# Recognition of the Prp protease by a helical minibinder

The target was the ribosomal processing cysteine protease Prp from Acidaminococcus: MIAVDIYYNRHGRIRRYRVSGHAEYNPEGFDEVCYAVSLNTQVAANGLNEVLHRKVDYSIDQEDGSLAVRLVDEPDAKTDAVLKTMVCGLRHLQKTYSQDYLMIKEHRR

The starting design was an 80-residue minibinder: QFLDEFPPEVQEALRKAWERFKETVREGEDDDEDVREIKERVLEVLETVLDVAAELLGSAEAAERFEEYKEDLRRFVRRS

Structure prediction before any mutation:
């Protein structure tokens, strides 16, 4: 199972997210769920950094392969456009493959 | 760096899609128009790389699921 943790600031905008675990949808080969989640979440990080020119704290844990992405400065309407589109995509993936393979957790202040 | 875990064909598709995206983003535009445009451009990047990924998978079932994914995202983007 993949877990995506999404962290909101006090204004309801996304400031950080974390992707961890493995779907194990296809444990013997190419796992389409892991791939689609990785594409969605990495496209979002790239959009923040390469298109919106925002400072992003991006790291991969070498032991478990988890991805952490955090906006260094306060989010705004443009960063939220990128990140809410990512969340929309993740929710559709969860509906397609079920909650057995993808869990989305929201953390509000 | 975070693209290195994907096959070279996906990495190249991502690179090309981002170059098109960068060429079309206008700085200093109205925030509401910029928000909608940003959503459409993120969707275009996702669609491009999902098409390449489906081709590499060679699985008709995965390709059909990716098409449903893209259709749902288009509905989301068009509502905003």
């Amino acid at each position: 199972m993949i877990a995506v943790d999404i962290y909101y600031n006090r204004h309801g905008r996304i400031r950080r997210y974390r992707v961890s675990g493995h779907a194990e949808y296809n444990p013997e080969g190419f796992d389409e769920v892991c791939y689609a989640v990785s594409l969605n979440t990495q496209v979002a990080a790239n959009g923040l950094n390469e298109v919106l020119h925002r400072k992003v704290d991006y790291s991969i844990d070498q032991e478990d392969g988890s991805l952490a992405v955090r906006l260094v400065d306060e989010p705004d309407a443009k960063t939220d456009a990128v990140l809410k589109t990512m969340v929309c995509g993740l929710r559709h993936l969860q509906k397609t493959y079920s909650q057995d393979y993808l869990m989305i957790k929201e953390h509000r202040r | 760096q975070f693209l290195d875990e994907f096959p070279p064909e996906v990495q190249e598709a991502l690179r090309k899609a981002w170059e098109r995206f960068k060429e079309t983003v206008r700085e200093g535009e109205d925030d509401d128009e910029d928000v909608r445009e940003i959503k459409e451009r993120v969707l275009e990047v996702l669609e491009t790389v999902l098409d390449v990924a489906a081709e590499l998978l060679g699985s008709a079932e995965a390709a059909e699921r990716f098409e449903e994914y893209k259709e749902d995202l288009r509905r989301f983007v068009r509502r905003s």

The site lay mainly on two helical stretches of the target, Glu32 to Leu52 and Ala77 to Tyr97, with Tyr25 and Phe30 in a nearby loop. Each design was compared with the template, the best design up to that point. All structures and binding effects described here were predicted by computation, not measured in a laboratory.

## The N-terminal loop and helices 2 and 3

The first design combined F2V in the binder's N-terminal loop with A62Y and F76V in helix 3. The starting binder had no reliable docking position, so the old residues had no assignable partners. Computed binding went down. The variant's placement was also uncertain, leaving no contacts to explain the loss.

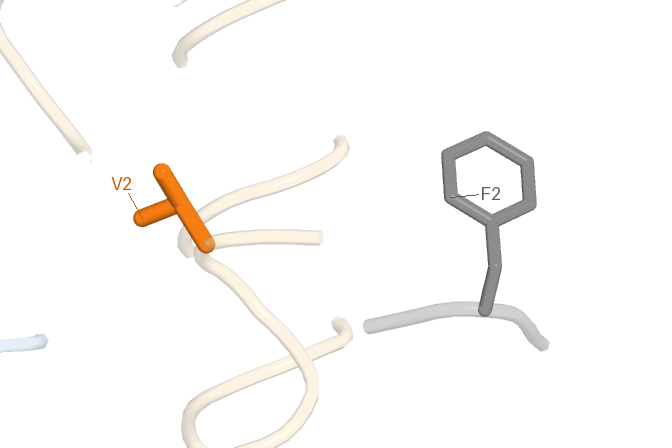
The F2V site, with the old binder overlaid on the new pose, the old side chain gray and the new one orange; target residues, blue in other close-ups, are too distant to appear. Only one of the repeated predictions is pictured each time, with dashes for its possible hydrogen bonds; some don't hold up in repeat predictions, and the text doesn't count them.

The next design applied F2W, V35L in helix 2, and F76D to the same starting template. It was predicted to strengthen binding and became the template. The binder now had a defined pose: Trp2 lay against the target's Gln42, Asn46 and Tyr58, Leu35 met its Ala77, Lys78 and Ala81, and Asp76 hydrogen-bonded to its His92. Larger nonpolar side chains and a directional polar contact may together have fixed the orientation, although their shares could not be separated.

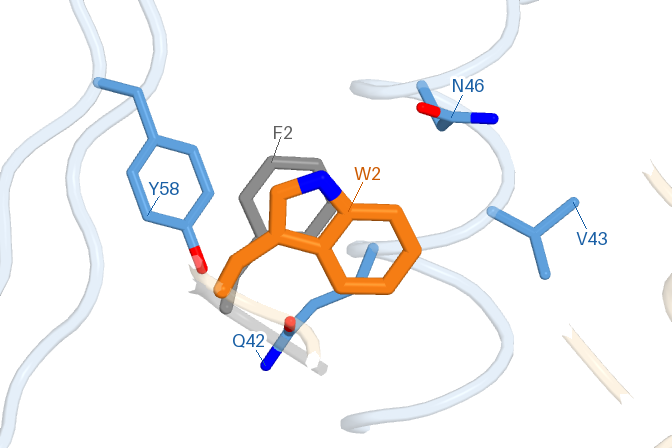
F2W beside the target's Gln42, Val43, Asn46 and Tyr58.

L50Q and A62D were then tested together. The binder's Leu50 had rested on the target's Ala36 and Leu39, while its Ala62 only grazed Glu32. Predicted affinity decreased, and the template was kept. The pose became uncertain again. A polar amide on a nonpolar patch and a carboxylate near a glutamate were both plausible causes.

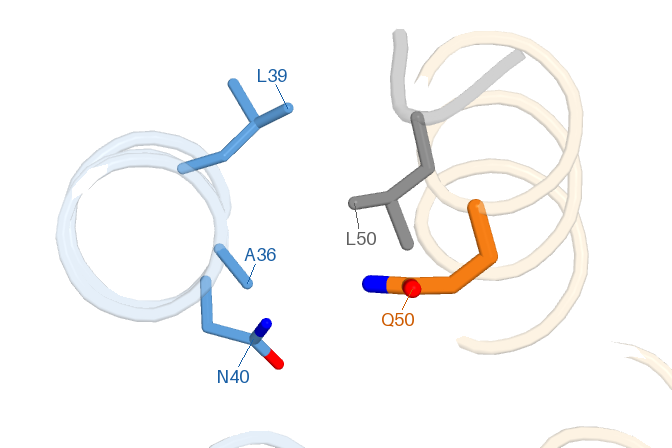
L50Q with the target's Ala36, Leu39 and Asn40.

Another design paired I38L with Y69V. Ile38 in helix 2 had touched the target's Lys78. Tyr69 in helix 3 had lain against its Gly89, His92 and Leu93, hydrogen-bonding to Asn40 and the Gly89 backbone. The pair was expected to enhance affinity greatly and was carried forward. Leu38 reached the target's Ala81 and Val82 as well as Lys78, and Val69 fitted against His92, Leu93 and Thr96. In helix 1, Trp18 gained contact with the target's Glu50 and Phe21 with its Gly47. Removing the bulky ring may have let the binder settle into a fit worth more than the lost hydrogen bonds, but leucine could also have contributed.

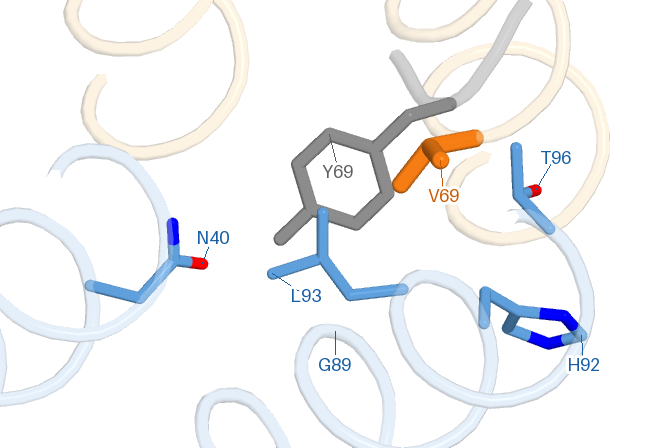
Y69V among the target's Asn40, Gly89, His92, Leu93 and Thr96.

## Helix 1 and the center of the interface

W18F was tested alone. The binder's Trp18 had covered the target's Asn46, Gly47, Glu50 and Val51, with a hydrogen bond to Glu50. Computed binding fell sharply, and the variant was set aside. It had no dependable pose. Phenylalanine is smaller than tryptophan and lacks the indole NH, so both surface coverage and hydrogen bonding probably mattered.

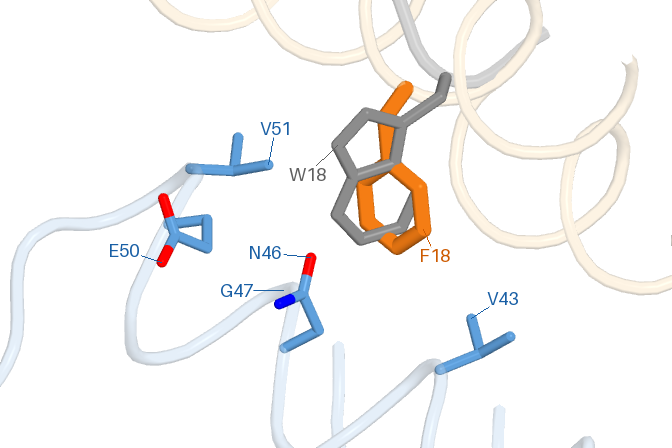
W18F with the target's Val43, Asn46, Gly47, Glu50 and Val51.

F21V, L46Q and E67R followed as a group. The binder's Phe21 had contacted the target's Gly47, Val51 and Val82, and its Leu46 had contacted Asn40, Val43 and Thr85. Glu67 had no lasting partner. This design was predicted to weaken binding severely and was dropped. Val21 retained only the target's Val51, Gln46 exchanged its packing for a hydrogen bond to Asn40, and Arg67 remained unengaged. Lost nonpolar contact at positions 21 and 46 was the likely cost.

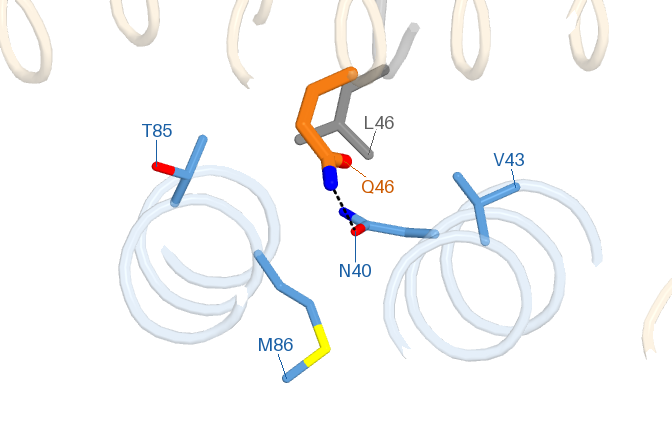
L46Q near the target's Asn40, Val43, Thr85 and Met86.

The single mutation V42Q changed a helix 2 residue that had sat against the target's Val82 and Thr85. Predicted affinity increased, and this design became the template. The binder's Gln42 kept both contacts and added a hydrogen bond to the Val82 backbone. A few neighboring contacts were lost, while Leu38 gained the target's Leu52. Glutamine probably suited the position because its methylene groups preserved packing while its amide reached a polar partner.

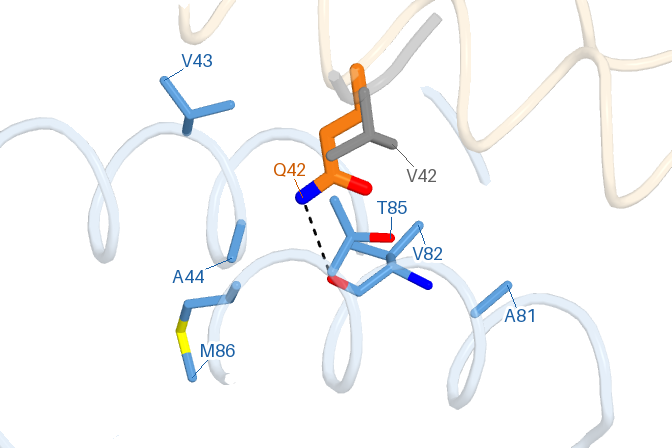
V42Q amid the target's Val43, Ala44, Ala81, Val82, Thr85 and Met86.

On this template, W18F was combined with D72G and V77I. Trp18 had lain across the target's Asn46, Glu50 and Val51, still hydrogen-bonded to Glu50. In helix 3, Asp72 had touched the target's His92, and Val77 had brushed its Thr85 and Cys88. The combination was expected to reduce affinity substantially and was not kept. Phe18 met the target's Val43 and Asn46 instead, Gly72 made a backbone hydrogen bond to His92, and Ile77 stayed peripheral. The missing indole probably hurt, and glycine may also have loosened the helix.

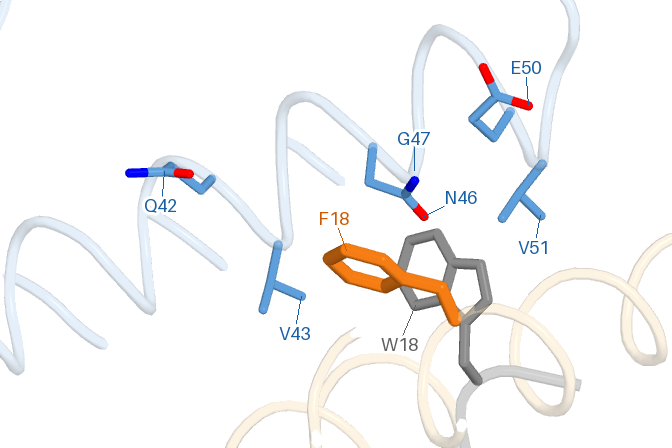
W18F alongside the target's Gln42, Val43, Asn46, Gly47, Glu50 and Val51.

W18F next appeared with K22E and K39M. Besides the tryptophan's hold on the target's Glu50 region, these affected the contacts of the binder's Lys22 with Val51 and its Lys39 with Ala81. Computed binding dropped steeply, so the template stood. No trustworthy pose emerged. The design had both removed a hydrogen-bond donor from the target's Glu50 and put a negative charge nearby, either of which could have been unfavorable.

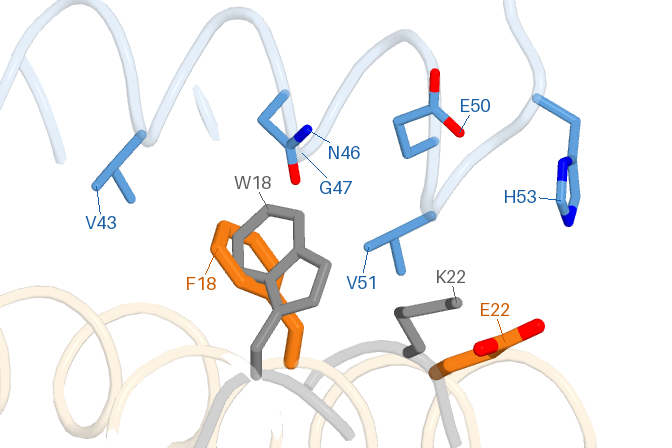
W18F and K22E with the target's Val43, Asn46, Gly47, Glu50, Val51 and His53.

## The Glu32 edge and the flanking contacts

A62T altered only the helix 3 alanine that rested against the target's Glu32. It was predicted to diminish binding and was not retained. Thr62 hydrogen-bonded to Glu32, but the binder's Leu57 lost contact with that residue, and its Val49 lost the target's Val43. The position may have had little spare room, a reading consistent with the earlier designs containing tyrosine or aspartate there.

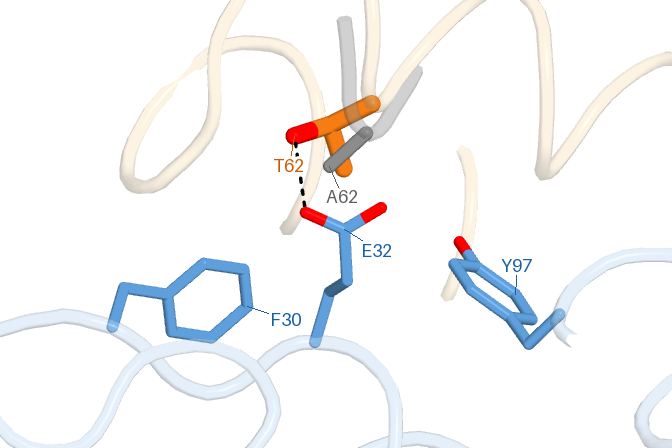
A62T next to the target's Phe30, Glu32 and Tyr97.

A further design joined W18F, L46Q and L57V. Trp18 had bonded to the target's Glu50, Leu46 had pressed against its Asn40 and Val43, and Leu57 had touched its Phe30 and Glu32. Predicted affinity decreased, leaving the template in place. Val57 kept both partners, but Phe18 lost Glu50, and Gln46 shifted to hydrogen-bond with the target's backbone at Thr85 and Met86. The binder's Gln42 lost its own backbone bond, suggesting that the new polar contacts came at the expense of an existing one.

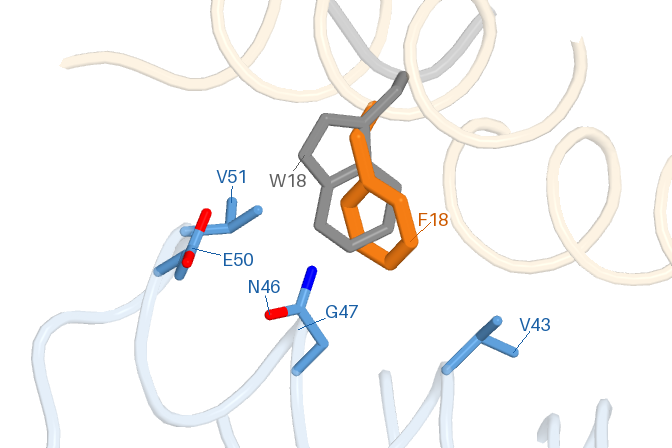
W18F facing the target's Val43, Asn46, Gly47, Glu50 and Val51.

V25I and E29F, in the loop after helix 1, were tested with A53V in helix 2. Val25 had touched the target's Val51, the Glu29 backbone had hydrogen-bonded to its Lys78, and Ala53 had abutted its Tyr35. A large reduction in affinity was expected, and the design was discarded. Ile25 added the target's Leu52, Val53 added Phe30 and Glu32, and Phe29 leaned on Lys78 without the hydrogen bond. The binder's Val49 and Leu50, however, lost the target's Val43 and Ala36. Extra bulk at the edges may have pried the center apart.

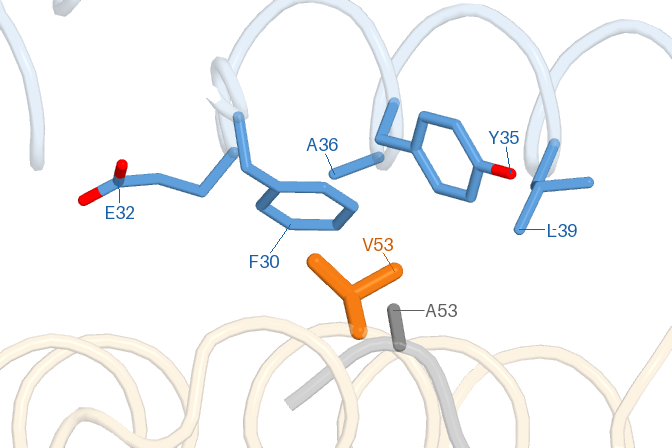
A53V with the target's Phe30, Glu32, Tyr35, Ala36 and Leu39.

## The surface from Asn40 to Val51

W18F and L46Q were also tested as a pair, replacing the tryptophan at the target's Glu50 and the leucine on its Asn40 and Val43. Computed binding went far down, and neither was kept. Phe18 again missed Glu50, Gln46 turned to the Thr85 and Met86 backbone, and the binder's Gln42 lost its hydrogen bond. The contacts did not explain why the loss was greater than when L57V was included.

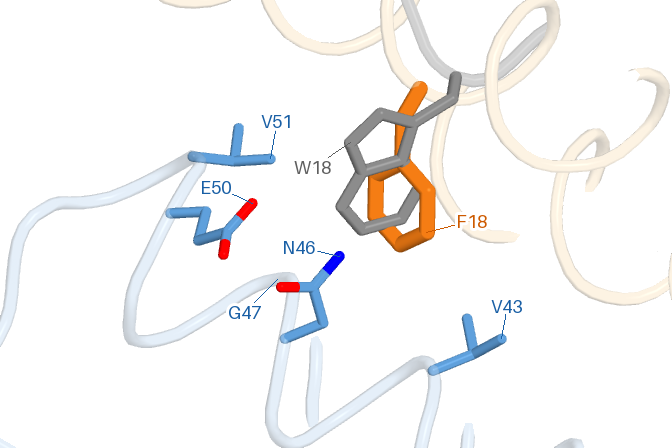
W18F set against the target's Val43, Asn46, Gly47, Glu50 and Val51.

L46Q was then paired with D72G, changing the binder's contacts with the target's Asn40 and Val43 and with its His92. This was predicted to weaken binding markedly, and the template remained. Gln46 made the same backbone bonds, and the Gly72 backbone bonded to His92. Trp18, Phe21 and Lys22 each lost a packing contact, so the changes may have unseated helix 1 from a distance.

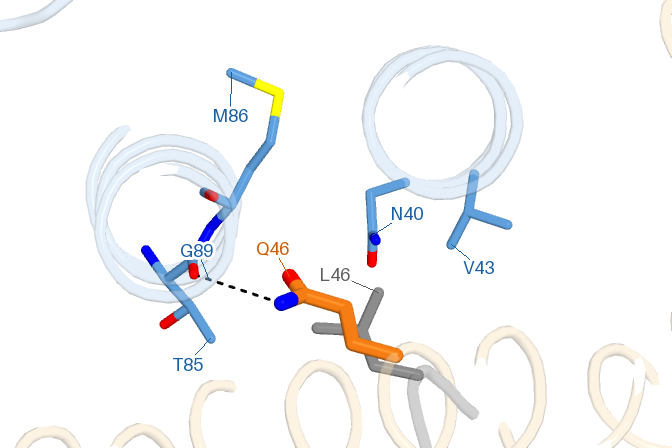
L46Q among the target's Asn40, Val43, Thr85, Met86 and Gly89.

Another pairing was K39M with L46Q, where lysine had touched the target's Ala81 and leucine its Asn40 and Val43. Predicted affinity decreased greatly, and the pair was rejected. Met39 preserved the Ala81 contact, whereas Gln46 touched only Thr85 and the binder's Gln42 again lost its hydrogen bond. L46Q was the likelier culprit, although it was never tested alone.

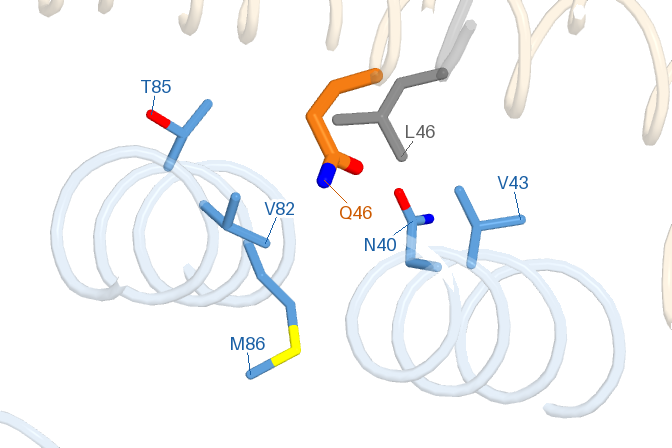
L46Q beside the target's Asn40, Val43, Val82, Thr85 and Met86.

K22E by itself replaced the helix 1 lysine that had lain against the target's Val51. The mutation was predicted to diminish binding strongly and was not adopted. Glu22 made only glancing contact with the target's Glu50, while Trp18 lost its hydrogen bond and packing there, and Phe21 left Gly47. Repulsion between the two carboxylates probably disrupted the surrounding contacts.

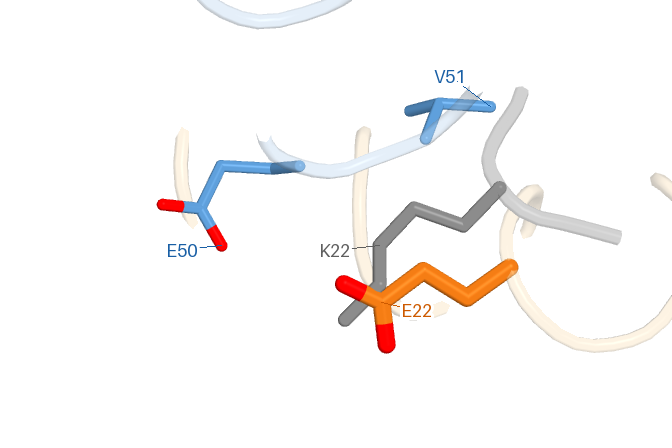
K22E near the target's Glu50 and Val51.

W18F with L57V changed the residues that had met the target's Glu50 region and its Phe30 and Glu32. Computed binding declined steeply, and the template was unchanged. Val57 held its contacts, and Phe18 touched the target's Asn46, Gly47 and Val51. The binder's Lys22 formed a salt bridge with Glu50, but this apparently could not offset the hydrogen bonds lost from positions 18 and 42.

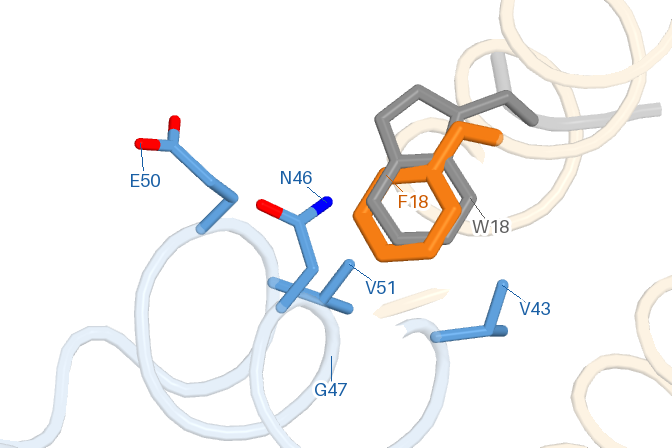
W18F shown with the target's Val43, Asn46, Gly47, Glu50 and Val51.

## The complete interface

The best design carried F2W, V35L, I38L, V42Q, Y69V and F76D. It had a confidently modelled interface and far higher predicted affinity than the start.

Its sequence was: QWLDEFPPEVQEALRKAWERFKETVREGEDDDEDLRELKERQLEVLETVLDVAAELLGSAEAAERFEEVKEDLRRDVRRS

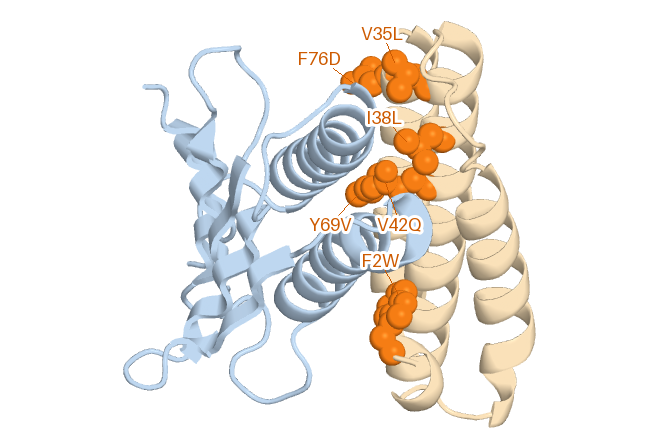
The whole complex, with the target pale blue, the binder pale orange and the side chains that differ from the start as orange spheres.

The predictions favored a nonpolar center with a few well-placed polar contacts. On helix 1, they favored tryptophan at 18, donating a hydrogen bond to the target's Glu50, and lysine over glutamate at 22. On helix 2, they favored glutamine at 42 for the target's Val82 backbone and, less conclusively, leucines at 46 and 50 over its Val43 and Ala36. At 62, alanine was preferred beside the target's Glu32.

Trp2, Leu35, Leu38 and Val69 supplied further nonpolar contact, and Asp76 bonded to the target's His92, though these were supported only in combination. Salt bridges from the binder's Asp30 and Arg65 to the target's Lys78 and Glu32 were present but untested.

The predictions argued against shrinking the helix 1 aromatics, placing an acid near the target's Glu50, making the central leucines polar, or adding bulk near the target's Glu32 and Tyr35. A new hydrogen bond was favored where the side chain also kept its packing, but even then was no guarantee of stronger predicted binding.